# Designing a minibinder against the ferric uptake regulation protein

The target was the ferric uptake regulation protein from Betaproteobacteria.

Target sequence: MSTDRIELKDIGLKVTFPRLKILDVFRNSEQRHLSAEDVYRLLMNDGVEIGLATVYRVLTQFEQVDLLKRSQLGSSKAVYELNDGERNHGHIVCTQSGDVTEFYDPQIEKRLQKICEERGFTLSEHTITVFATPKA

Starting minibinder: GYEDYDEILIVIRKKEGGYRVLVLAVRFDDDDDDDEEVVYRTFRAPDLDSAYYEAQEVIDELKASNYELYKEIDPNVFIFRKKQ

Co-folded model of the target and the binder:
């Protein structure tokens, strides 16, 4: 029994072939941020025949139970990533390629906490998306 | 028609030379592995505004067929399901 089967059961999801295969894509992919079409293409490349609508449905289910996070980084296209405790990472989106680089800076975190406290709030979570061009 | 299905997806895809609007129809099964999915319709569009026009016409047809918006994944992907 794979780790994927155990995790799916623990969050109350029935174990199905599409759910296992899509979770495998996220666990094995070198890219952390994948669109539904990326997931579909990766499955097809591995000879796994799962329909595009099924991919969207499984990704939506995984988002609803917080197994994946969904983000709209820069463009109109939604991307997904494993929700593995790295909730407060920032993202740098290359405006030329669309590639995403993650970053974390505890000084930014501390400053956001201070901003919230000064206005009567306690920071819960945040997201930062930076759009940049490569250096020459 | 649309009444034969449980879920309709509208997917706007950028293609060489323009856009494609893909309408996917799904009939649910008790086991997600056995869901039936077909390409119900496709439209070609020269630009995004034309693609949204075609998508809006499908949306209007779905609302007239007892469907409602279930989820907008992003501005180019819409999921509709039958009203209960």
């Amino acid at each position: 029994m794979s780790t994927d089967r155990i995790e799916l059961k623990d969050i109350g999801l029935k174990v199905t072939f599409p759910r296992l295969k899509i979770l495998d894509v996220f666990r094995n992919s070198e890219q952390r941020h994948l669109s539904a079409e990326d997931v579909y293409r990766l499955l097809m490349n591995d000879g796994v025949e799962i329909g595009l609508a099924t991919v969207y449905r499984v990704l939506t289910q995984f988002e609803q139970v917080d197994l994946l996070k969904r983000s709209q980084l820069g463009s109109s296209k939604a991307v997904y990533e494993l929700n593995d405790g790295e909730r407060n990472h920032g993202h740098i989106v290359c405006t030329q390629s669309g590639d995403v680089t993650e970053f974390y800076d505890p000084q930014i975190e501390k400053r956001l906490q201070k901003i919230c406290e000064e206005r009567g709030f306690t920071l819960s979570e945040h997201t930062i998306t930076v759009f940049a061009t490569p250096k020459a | 028609g649309y009444e034969d299905y449980d879920e309709i997806l509208i997917v706007i895809r950028k293609k060489e030379g323009g856009y494609r609007v893909l309408v996917l129809a799904v009939r649910f099964d008790d086991d997600d592995d056995d869901d039936e999915e077909v390409v119900y319709r496709t439209f070609r569009a020269p630009d995004l505004d034309s693609a949204y026009y075609e998508a809006q016409e499908v949306i209007d047809e779905l609302k007239a067929s007892n469907y409602e918006l279930y989820k907008e994944i992003d501005p180019n992907v819409f999921i509709f399901r039958k009203k209960q």

All structures and effects on binding described here were computed predictions, presumably reasonable but not measured.

## The acidic loop and strand 4

In trial 1, E7M+D32G+D33N was predicted to be strongly deleterious relative to the starting design. Binder Glu7 (strand 1) and Asp32 (loop) had formed salt bridges with target Arg57 and Arg19, while binder Asp33 lay against target Pro18. Removing three negative charges near a basic surface may have cost too much attraction, but no reliable complex emerged to show this.

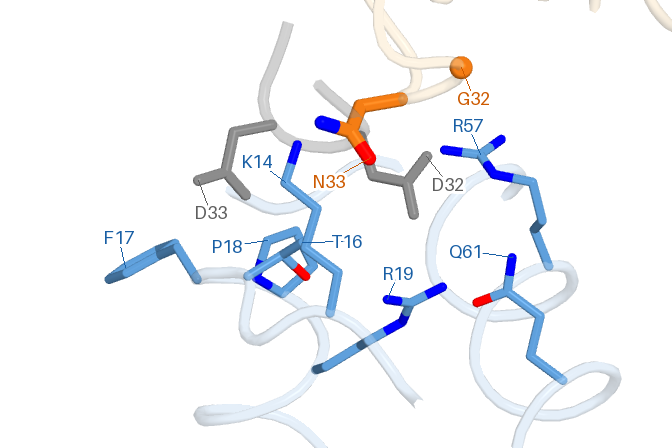
D33N and D32G overlaid on the earlier pose near target Pro18, Arg19 and Arg57, with old side chains gray, new ones orange and target residues blue. Each close-up shows one of several predicted models, with close polar atoms joined by dashes; the discussion ignores those that don't recur across predictions.

Trial 2 tested I73V in strand 4, and the prediction was deleterious. Valine kept isoleucine's packing against target Tyr56 and its backbone hydrogen bond to target Arg70. However, binder Asp74 lost packing on target Ser76 and Ala78, and binder Asn76 lost its hydrogen bond to that serine, suggesting that the neighboring segment had shifted.

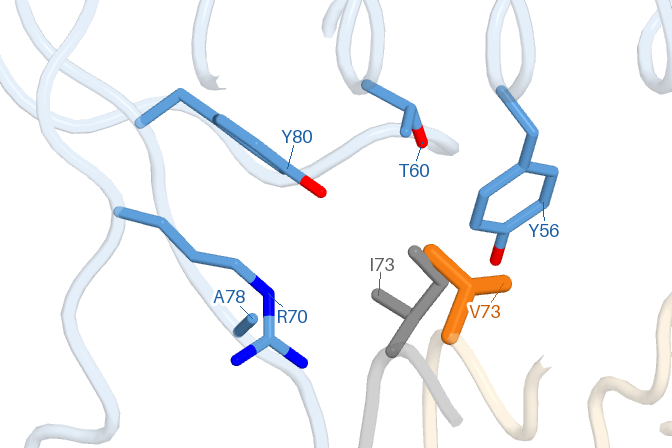
I73V beside target Tyr56 and Arg70.

D30K+K71R+P75S+I79F, in trial 3, was predicted to be deleterious. Binder Arg71 stayed against target Thr60 but lacked lysine's salt bridge to target Glu63, and binder Ser75 lost proline's contact with target Ser76. Binder Phe79 reached target Tyr56, perhaps displacing binder Ile73, which lost both its packing and its backbone bond. Binder Lys30 made no lasting contact.

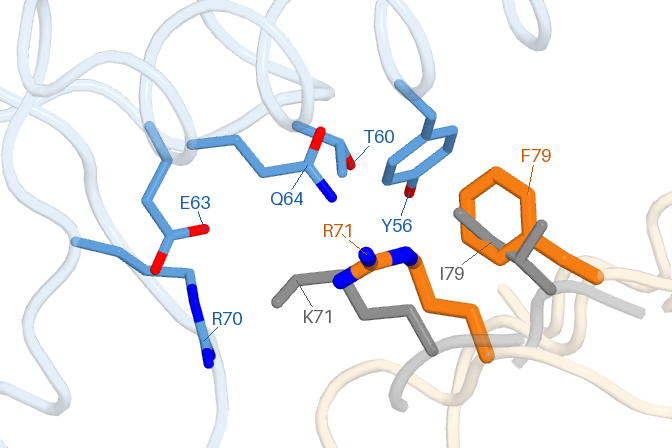
K71R and I79F near target Tyr56, Thr60 and Glu63.

For trial 4, E7R+I73K+R81K, the prediction was strongly deleterious. The binder could not be placed reliably. Its Arg7 may have repelled target Arg57, the former salt-bridge partner, while its Lys73 put a charge where a hydrophobic side chain had met target Tyr56. Binder Arg81 had only grazed the target.

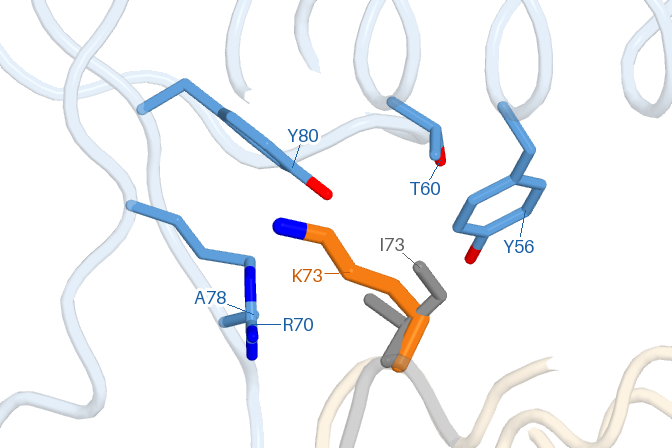
I73K overlaid on the earlier pose near target Tyr56 and Arg70.

K71A alone, in trial 5, was predicted to be strongly deleterious. Alanine could supply neither lysine's long chain against target Thr60 nor its charge for target Glu63, and no dependable binding mode remained. Those contacts apparently outweighed lysine's proximity to the positive target Arg70.

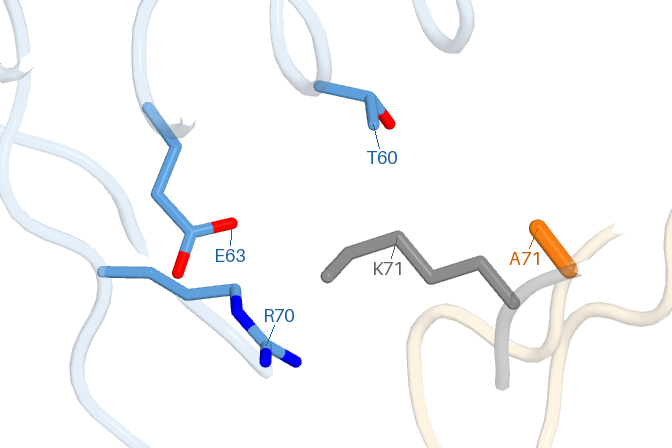
K71A with target Thr60, Glu63 and Arg70.

Trial 6 combined D32G+D34K+K71V and was predicted to be deleterious. Binder Val71 still touched target Thr60, but the salt bridges to target Glu63 and Arg19 disappeared, as did the backbone bond to target Arg70. Binder Lys34 found no steady partner. Retained packing may explain why this variant fared less badly than the alanine one.

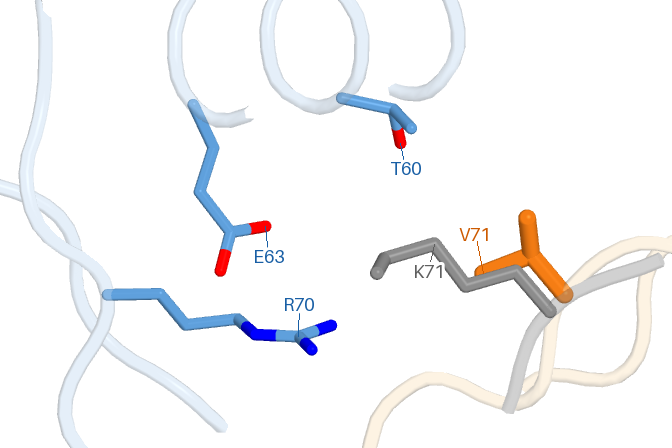
K71V near target Thr60 and Glu63.

## Strand 1 and the helix behind the interface

In trial 7, E7M+L9V+R13K+I73V was predicted to be beneficial and replaced the starting design as the current lead. On binder strand 1, Met7 traded a salt bridge for packing against target Arg57, Val9 kept target Ala53 but lost target Tyr56, and Lys13 gave up the bridge to target Glu37. Elsewhere, binder Phe28, Glu37 and Tyr70 gained contacts with target Arg57, Thr54 and Thr60, respectively. Since I73V alone had been deleterious, the combination may have seated the sheet differently, with no single substitution clearly responsible.

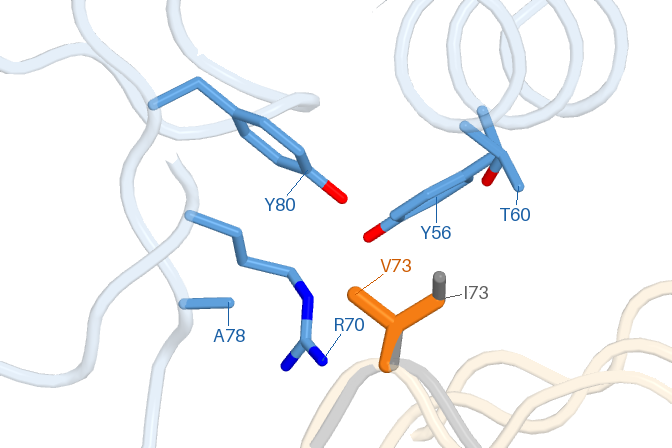
I73V with target Tyr56, Thr60 and Arg70.

Y52H, in trial 8, also drew a beneficial prediction and joined the current lead. Neither side chain at this position in the binder's helix steadily contacted the target, and binder Asp35 lost packing on target Arg57. The contacts did not explain the gain.

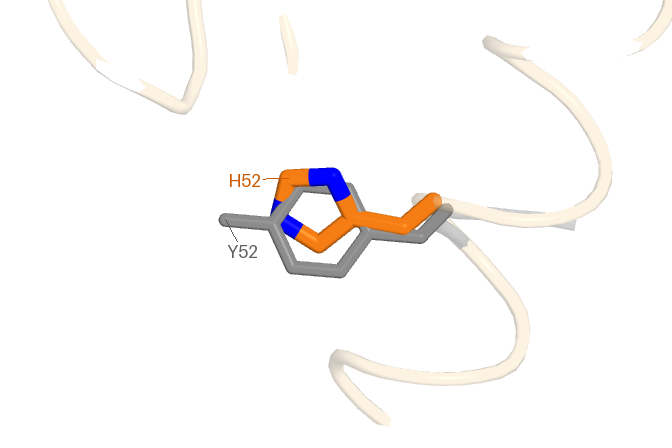
Y52H, with no target residue close enough to draw.

## The sheet face and its flanking loops

Trial 9, V9F+Y70F+K71E, was predicted to be strongly deleterious, leaving no credible complex. Binder Val9, by then touching target Ala53 and Tyr56, may have had little room to grow. Binder Phe70 lacked the hydroxyl for a hydrogen bond to target Gln64, and binder Glu71 presumably repelled target Glu63.

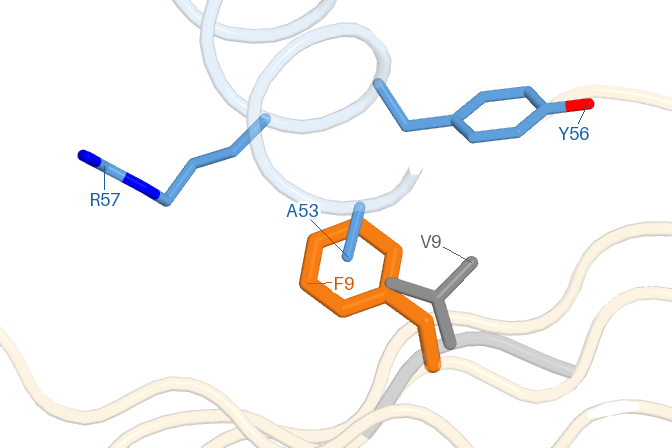
V9F near target Ala53, Tyr56 and Arg57.

The prediction for V11W+F28T+N76Y in trial 10 was strongly deleterious. Binder Trp11 gained packing and a hydrogen bond with target Glu37, as did binder Tyr76 with target Ser75, while binder Thr28 stayed against target Arg57. Yet binder Lys13, Leu24 and Asp74 each lost packing, so the larger rings may have made their contacts at the expense of established ones.

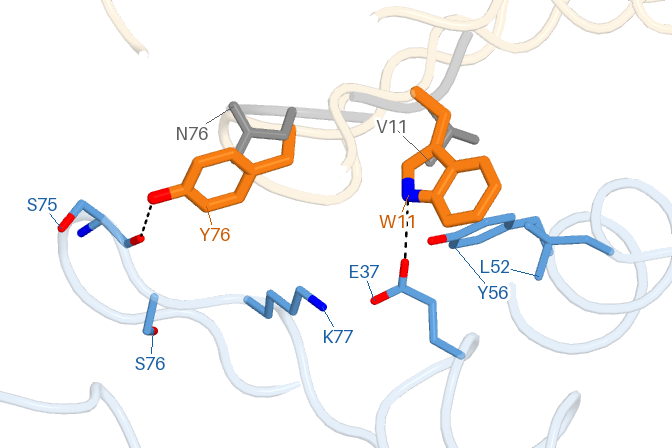
V11W and N76Y with target Glu37, Leu52 and Ser75.

M7R+F28Y+Y70R+P75N was predicted to be strongly deleterious in trial 11. It altered side chains that had rested on target Arg57, Thr60 and Ser76, and the binder's placement became uncertain. Repulsion between binder Arg7 and target Arg57 was again plausible, though not isolated.

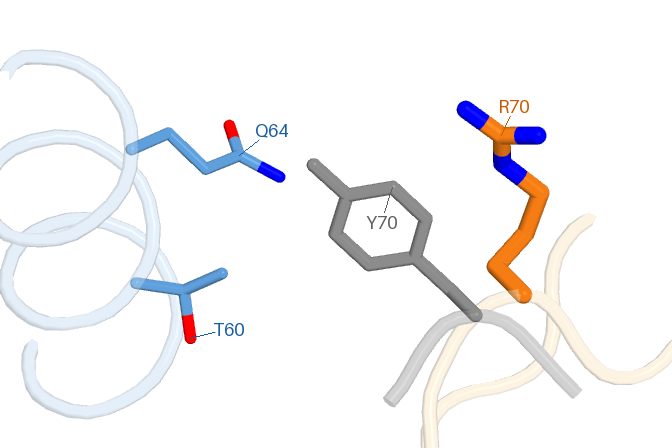
Y70R beside target Thr60 and Gln64.

Trial 12 introduced M7Y+V9M+L24F+D74V, with a strongly deleterious prediction. Three larger side chains may have crowded the target helix bearing Leu52, Ala53, Tyr56 and Arg57. Binder Val74 also lacked the carboxylate that had accepted a hydrogen bond from the backbone of target Ala78. There was no trustworthy structure to separate these effects.

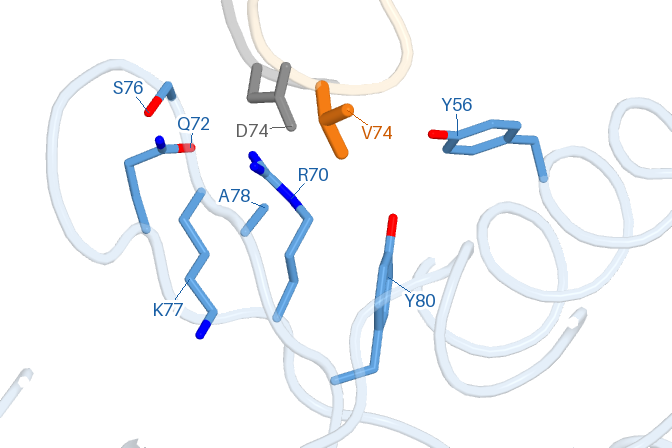
D74V near target Ser76, Lys77 and Ala78.

In trial 13, V11S+D33N+D74G+P75E was likewise predicted to be strongly deleterious, with no settled binding mode. Binder Val11 had only brushed the target, and binder Asp33 had touched target Thr16. Binder Asp74 and Pro75 had held the target's Ser76–Ala78 loop, and introducing glycine while removing proline probably loosened that hold.

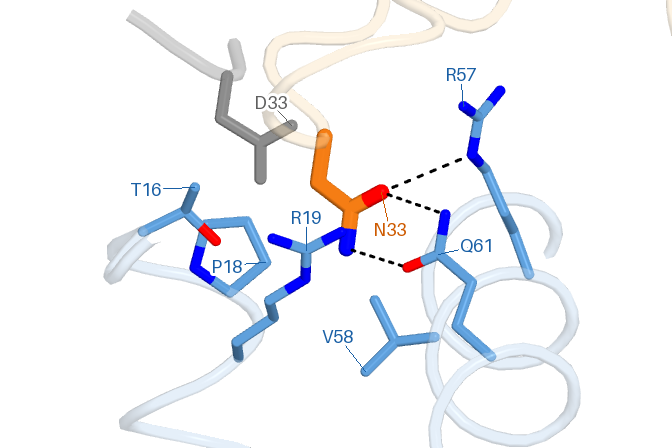
D33N near target Thr16, Pro18 and Arg19.

## The rim and the contacts with target Arg57

A45V+E57K+E72Q, in trial 14, was predicted to be neutral and was not kept. Binder positions 45 (strand 3) and 57 (helix) had no steady target contact before or after, and binder Gln72 lost only a glancing touch with target Arg70.

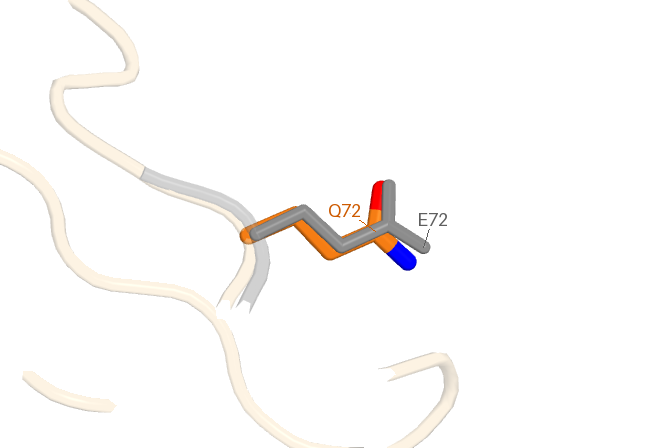
E72Q, with no target residue within drawing range.

For F28R+K71Y+V73A in trial 15, the prediction was strongly deleterious. Binder Arg28 replaced aromatic packing on target Arg57 with a nearby like charge. Binder Ala73 kept its backbone bond but no longer reached target Tyr56. Binder Tyr71 hydrogen-bonded to target Glu63 and Arg70, which apparently could not offset these changes and the missing salt bridge.

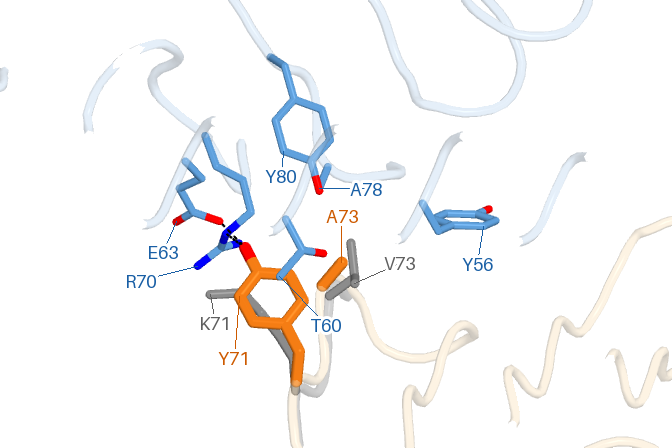
K71Y and V73A with target Tyr56, Glu63 and Arg70.

Trial 16, M7D+K13R+E57K+P75E, was predicted to be neutral, so the current lead stood. Binder Asp7 and Arg13 restored salt bridges to target Arg57 and Glu37, binder Glu75 still lay against target Ser76, and binder Lys57 stayed out of contact. Such bridges may add little, because charged groups must shed water to pair.

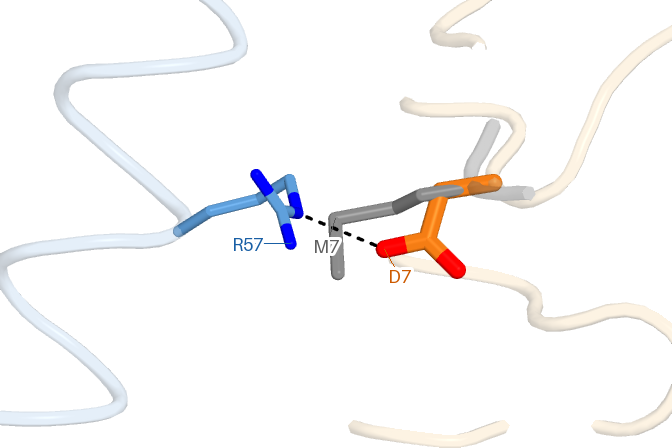
M7D beside target Arg57.

## The acidic loop and outlying positions

In trial 17, K15V+D30P+D32G was predicted to be beneficial and became the current lead. None of these binder loop positions made more than a glancing contact before or after. Binder Asp33 gained packing on target Phe17, while binder Lys13 lost it on target Glu37. Proline and glycine may have reshaped the acidic loop, although their roles were not isolated.

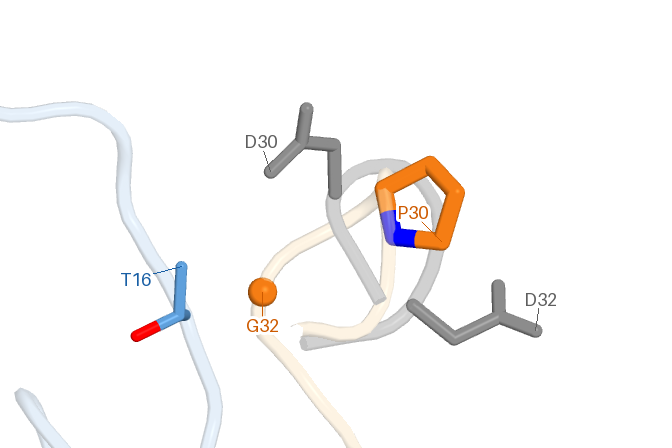
D32G and D30P near target Thr16, with the old binder overlaid on the new pose.

S50E+I59K+F80W gave a neutral prediction in trial 18 and was not carried forward. These positions in the binder's helix and strand 5 had no steady target contact with either set of side chains.

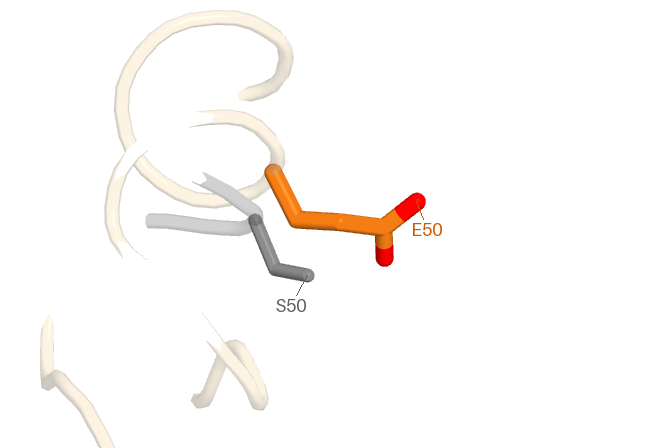
S50E, with no target residue near enough to show.

## The whole interface

The best design came from trial 17 and carried E7M+L9V+R13K+K15V+D30P+D32G+Y52H+I73V. It was predicted to be far better than the start, with a confidently modelled interface.

Final sequence: GYEDYDMIVIVIKKVEGGYRVLVLAVRFDPDGDDDEEVVYRTFRAPDLDSAHYEAQEVIDELKASNYELYKEVDPNVFIFRKKQ

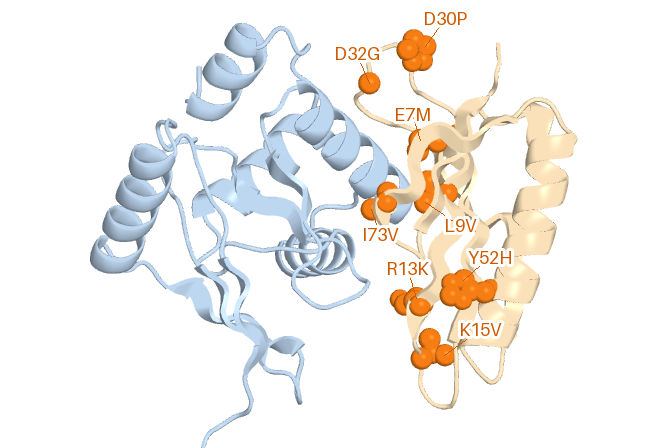
The final complex, with the target pale blue, the binder pale orange and side chains that differ from the start as orange spheres.

The predictions favored modest hydrophobic side chains against target Leu52, Ala53 and Tyr56, supplied by binder Val9, Leu24, Val73 and Val77. Around target Arg57, they favored nonpolar or acidic partners, here binder Met7, Phe28 and Asp35.

Polar contacts framed this patch. Binder Lys71, paired with target Glu63, had the clearest support, since every variant replacing it fared worse. Binder Tyr70 hydrogen-bonded to target Gln64, and binder Asp31 paired with target Lys14. Binder Asp33, Glu37 and Asp74 bonded to the target backbone at Phe17, Leu52–Thr54 and Ala78, respectively, although binder Glu37 was never varied.

Mostly on the evidence of combined substitutions, the predictions disfavored positive charge beside target Arg57, bulky replacements at binder positions 9, 11 and 24, alanine or lysine at binder position 73, and loss of binder Asp74.